A phenylalanine that follows a proline in a loop is the most distinctive residue of this site. It belongs to our target, the polymerase beta domain region protein from Candidatus Roizmanbacteria, against which we rank a series of nanobody (VHH) variants. All structures and binding effects are model predictions, and experiments might disagree.

Target sequence: MGNNLRKYLQVDNHKYMIDKKIKSIVSRYITNVKKQGIPVKGVYIFGSYAKGVANKHSDIDVCIISKKFGIDRQKERILLMNMRSDNDDLIEPHPFSPNDFSNPFDPLAYQIKKQGFLIM

Starting nanobody: EVQLVESGGGLVQAGGSLRLSCAASGFTFSDTDMDWYRQAPGKQRVVVASINTSGTPHYSNSVKGRFTISRDNAKNTVYLQMNSLKPEDTAVYYCAAMVLQEDEILEEYWGQGTQVTVSS

Numbering runs sequentially along each chain, without an antibody scheme.

Design 1 makes N52S in CDR2 and E107P in CDR3. The starting nanobody, our current lead, cannot be placed reliably on the target, so neither residue has assignable contacts. The predicted effect on binding is negative. The variant's placement is also uncertain, leaving the loss unexplained.

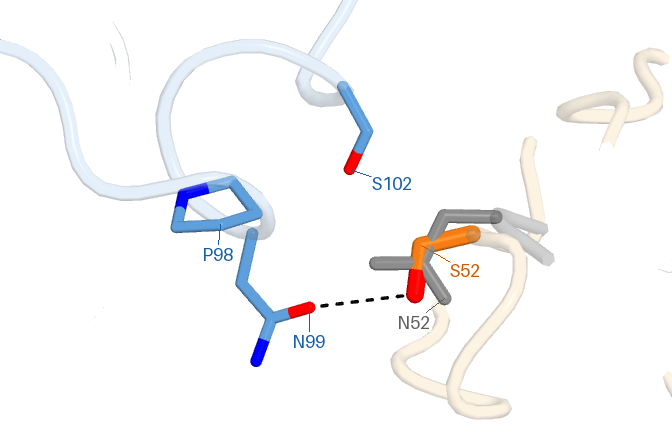
N52S near target P98, N99 and S102, with the old side chain gray, the new one orange and target residues blue. Here and below, any dashes link polar atoms that lie close in one sampled model; some don't hold up in repeat predictions, and the text doesn't count them.

Design 2 makes L106R in CDR3, where the leucine's contacts are likewise unknown. Against the current lead, it likely wins on binding by a wide margin and is carried forward. A defined pose appears, with R106 lying against target Y44 and hydrogen bonding to the backbone of target K113 and G116. Those backbone groups probably favor a hydrogen-bond donor, which leucine's side chain lacks.

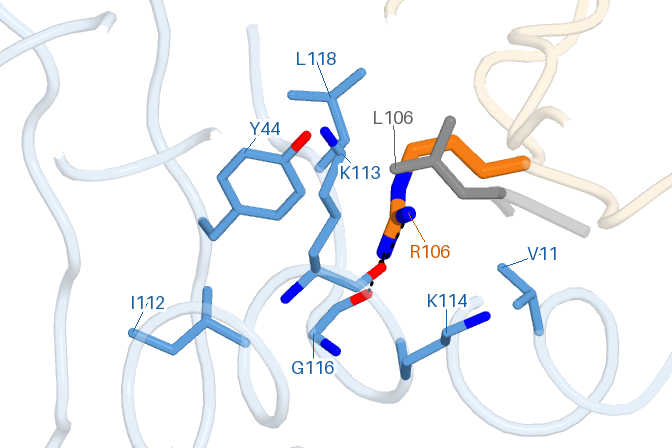
L106R with target Y44, K113 and G116.

Design 3 makes R106N, replacing the arginine that reaches target Y44, K113 and G116. The variant is a weaker predicted binder. N106 hydrogen bonds to target Y44 and the K113 backbone but misses G116. The pose shifts, trading several contacts and breaking the bond from binder Y37 to target K114. In this background, the gains apparently fail to cover the losses.

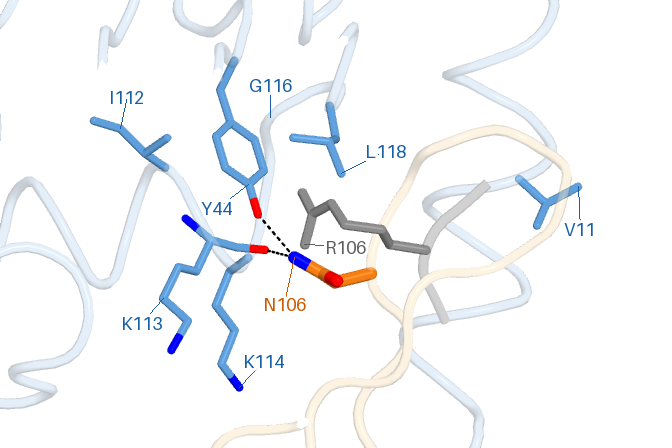
R106N with target Y44, K113 and G116.

Design 4 pairs D33N in CDR1 with H58K in CDR2. D33 forms a salt bridge with target K113, while H58 rests on the target loop of N103, P104 and F105. The computed effect on binding is strongly negative. No reliable pose remains. Removing the charge pair or disturbing the loop contact could each be responsible.

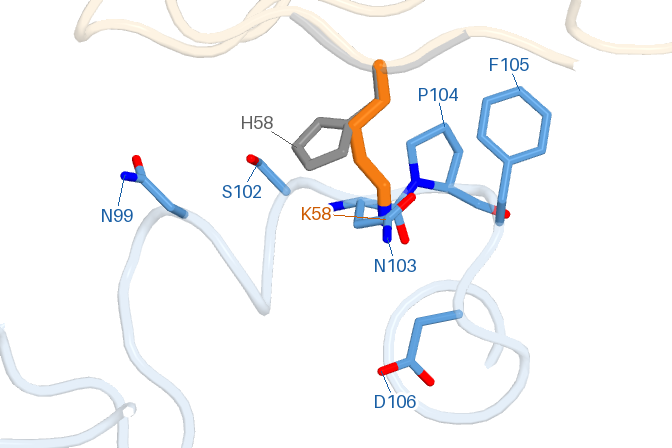
H58K laid onto the earlier pose, beside target N103, P104 and F105.

Design 5 makes E104G and E107R in CDR3. E104 grazes target L118 and I119, and E107 leans on target L9. The pair likely loses on binding against the current lead. G104 gains a backbone hydrogen bond with target L118, but R107 finds no lasting partner. The shifted pose also costs binder R106 both bonds to the target backbone, which may explain the decline.

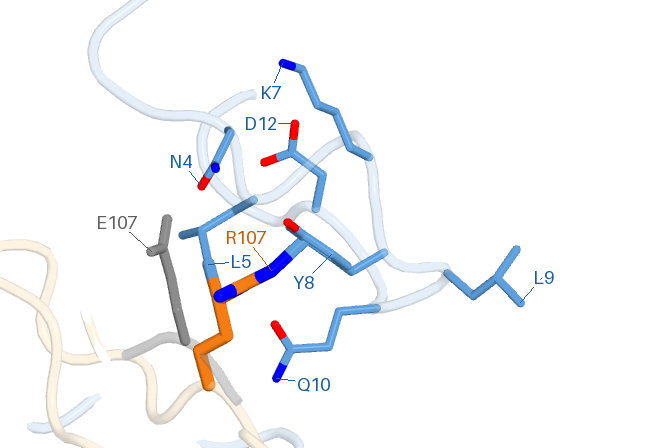
E107R near target K7, Y8 and L9.

Design 6 makes H58Q, exchanging the ring that sits on target N103, P104 and F105 for an amide. It is modelled as a much weaker binder. The pose becomes uncertain, suggesting that polarity alone cannot stand in for histidine.

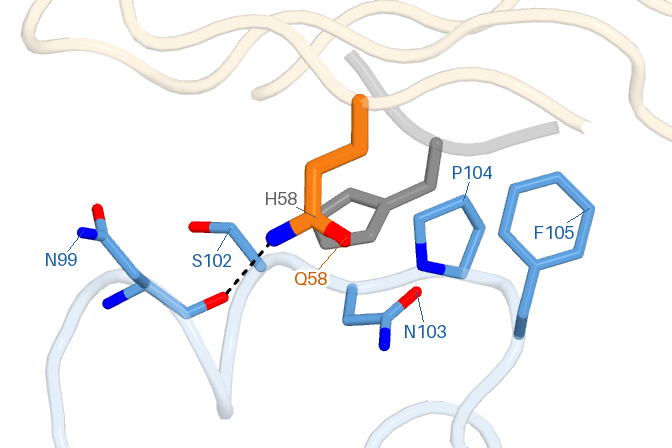
H58Q beside target N103, P104 and F105.

Design 7 makes H58Y, swapping the same loop-contacting histidine for a larger ring. The predicted effect on binding is strongly negative. The nanobody has no dependable placement, so aromatic character seems insufficient too; ring size may matter.

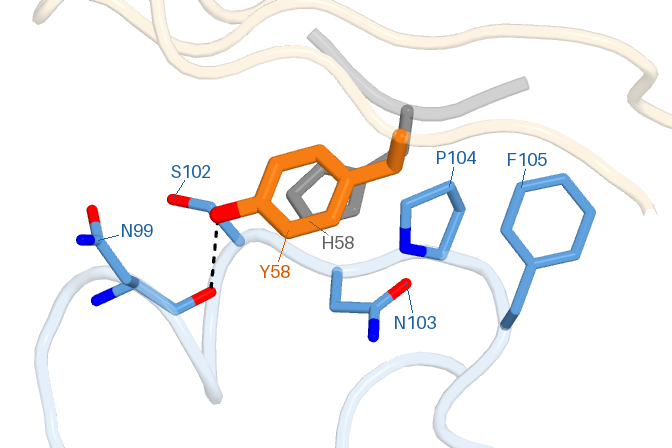
H58Y beside target N103, P104 and F105.

Design 8 combines T56K in CDR2 with E108D in CDR3. T56 touches and hydrogen bonds to target N99, while E108 pairs backbones with target Y8 and forms a salt bridge with target K114. The combination likely loses heavily on binding. K56 still touches N99 but lacks the hydrogen bond, and D108 bridges to target R6 and K114. The pose shifts and binder R106 loses its bonds to the target backbone, a plausible cost that we cannot assign to either edit.

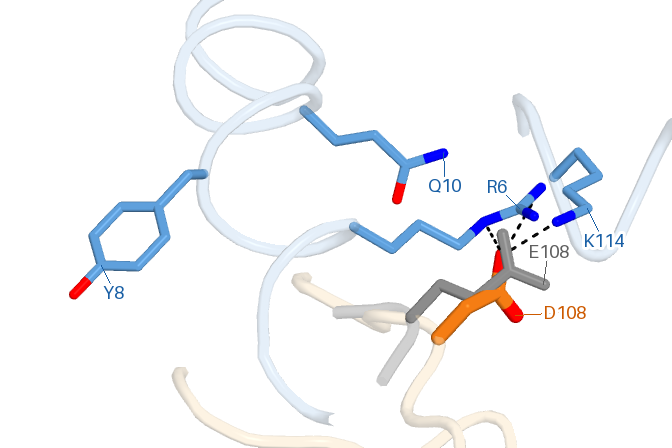
E108D with target R6, Y8 and K114.

Design 9 makes S50D in CDR2, where serine nestles against target P104. This variant is expected to bind far more weakly. No clear pose survives, probably because a larger, charged group is poorly tolerated against the nonpolar proline ring.

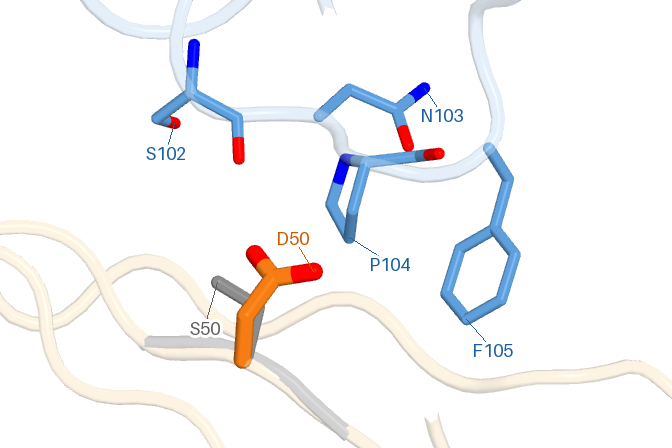
S50D laid onto the earlier pose, near target P104 and F105.

Design 10 joins E104N with R106N. E104 only brushes target L118 and I119, while R106 engages target Y44, K113 and G116. The computed effect on binding is positive, and this becomes the current lead. In a shifted pose, N104 settles against target F117 and L118 and hydrogen bonds to the L118 backbone, while N106 keeps a bond to the K113 backbone. Binder M98 now meets target Y110 and K113, and binder I105 meets F117, though some other contacts go. Since design 3 differs only at position 104, E104N earns the credit in this background, probably by securing CDR3 along the target strand.

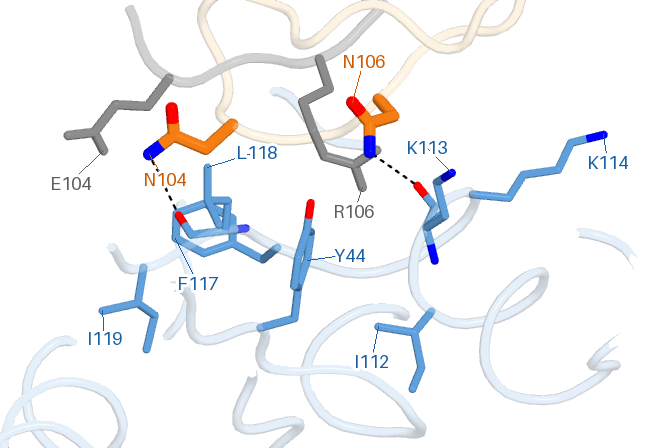
E104N and R106N with target K113, F117 and L118.

Design 11 makes N52Q and, in CDR3, L100Y. N52 hydrogen bonds to target N99 and S102, and L100 contacts target L118. Against the current lead, the pair likely loses badly on binding. The pose is no longer trustworthy. Both edits enlarge a contacting side chain, so either might crowd the interface.

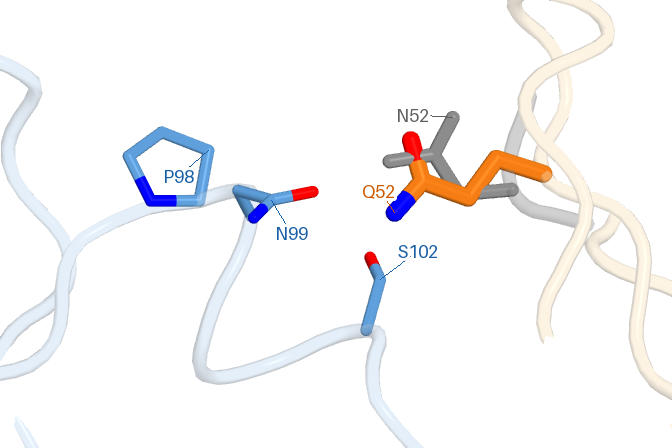
N52Q near target P98, N99 and S102.

Design 12 makes H58D, putting an acid where histidine meets target N103, P104 and F105. It is a far weaker predicted binder. The complex has no settled arrangement, perhaps because a short carboxylate cannot reproduce the ring's fit.

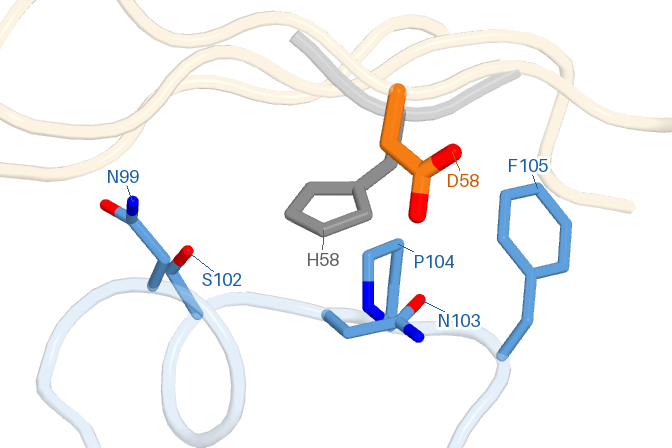
H58D laid onto the earlier pose, beside target N103, P104 and F105.

Design 13 makes Y109R at a CDR3 position without a persistent target contact. The modelled effect on binding is roughly neutral, and the current lead stays. Arginine finds no regular partner either, which probably explains the tie.

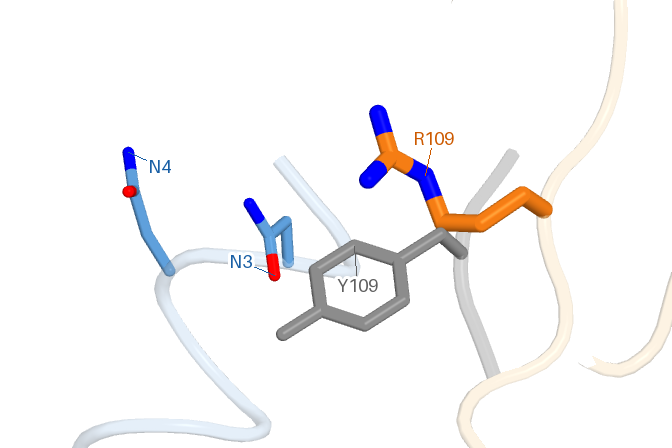
Y109R near target N3 and N4.

Design 14 combines T56H with E108Q. T56 touches and hydrogen bonds to target N99, and E108 forms a salt bridge with target K114. The pair likely wins on binding and becomes the current lead. H56 preserves both interactions with N99, while Q108 gives up the bridge and only skims target N3 and Y110. These contacts do not explain the gain, and neither edit is tested alone.

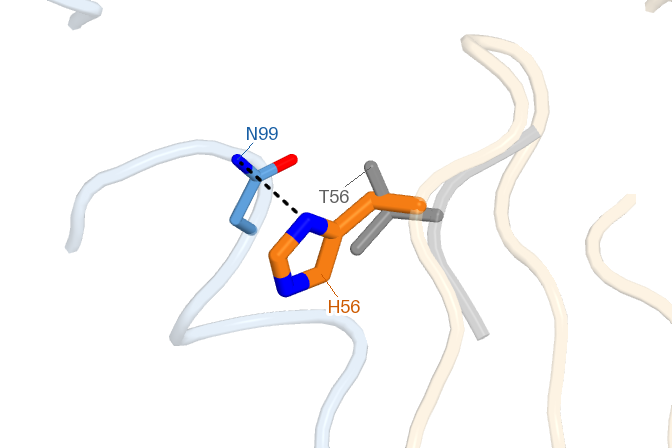
T56H with target N99.

Design 15 makes Y59I in CDR2 together with Y109T. The two tyrosines lightly touch target F105 and N3, respectively. The variant is predicted to bind much more weakly. I59 still grazes F105, T109 has no stable contact, and binder D33 loses its packing against target K113, although binder H58 gains hydrogen bonds. The size of the drop is hard to explain from these changes.

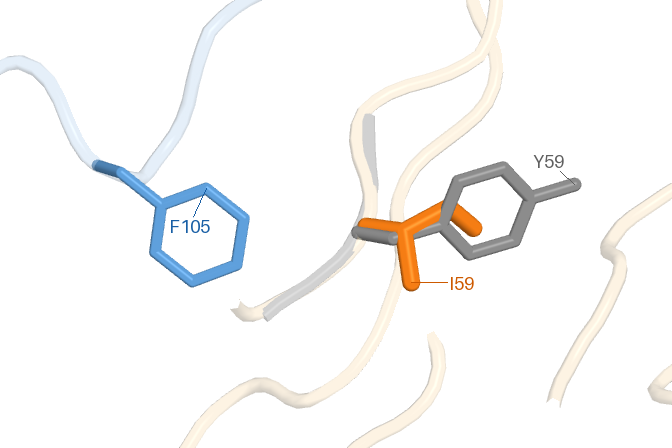
Y59I beside target F105.

Design 16 makes Q101W and Y109Q in CDR3, where the old residues brush target R6 and N3, respectively. The expected effect on binding is negative. W101 lies against R6, Q109 holds no partner, and the pose shifts. Binder D33 no longer packs against target K113, a loss that may outweigh the new contact.

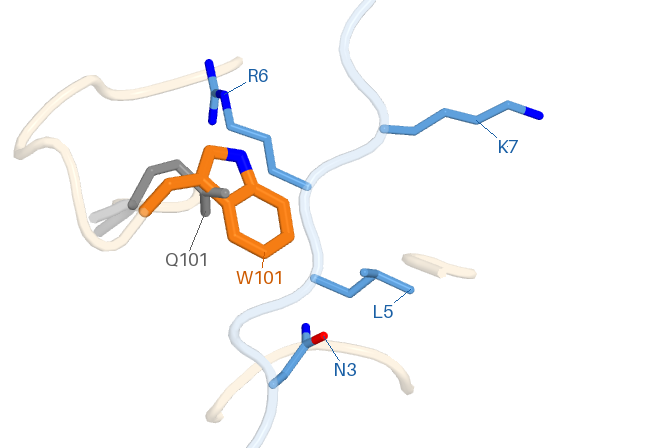
Q101W near target N3 and R6.

The best overall is design 14, which carries T56H, E104N, L106N and E108Q relative to the start. It ranks far above the start in predicted binding, with a confidently modelled interface.

Its sequence: EVQLVESGGGLVQAGGSLRLSCAASGFTFSDTDMDWYRQAPGKQRVVVASINTSGHPHYSNSVKGRFTISRDNAKNTVYLQMNSLKPEDTAVYYCAAMVLQEDNINEQYWGQGTQVTVSS

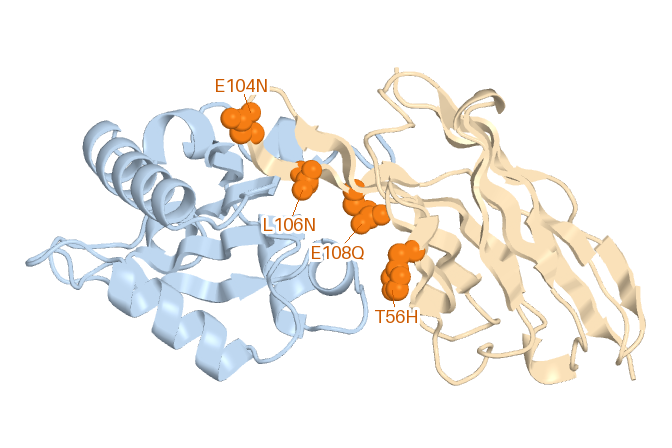
The final complex, with the target pale blue, the binder pale orange and side chains that differ from the start as orange spheres.

What does this target want? Around its P104 and F105, the predictions favor histidine at binder position 58 and a small serine at 50, supported by framework V47 and S60. Nearby, binder N52 and H56 supply hydrogen bonds to target N99. Along the target helix bearing K113, the favored binder offers an acid at 33, methionine packing at 98 and a hydrogen-bond donor at 106. Asparagine serves at 106 when paired with N104, which joins the nonpolar L100 and I105 against target F117 and L118. Binder D103 and E107 complement the charge of target R6.

The predictions argue against replacing binder H58 or placing an acid at 50. They also suggest caution about neutralizing D33, enlarging N52 or L100, or replacing Y59, although that evidence comes only from paired edits.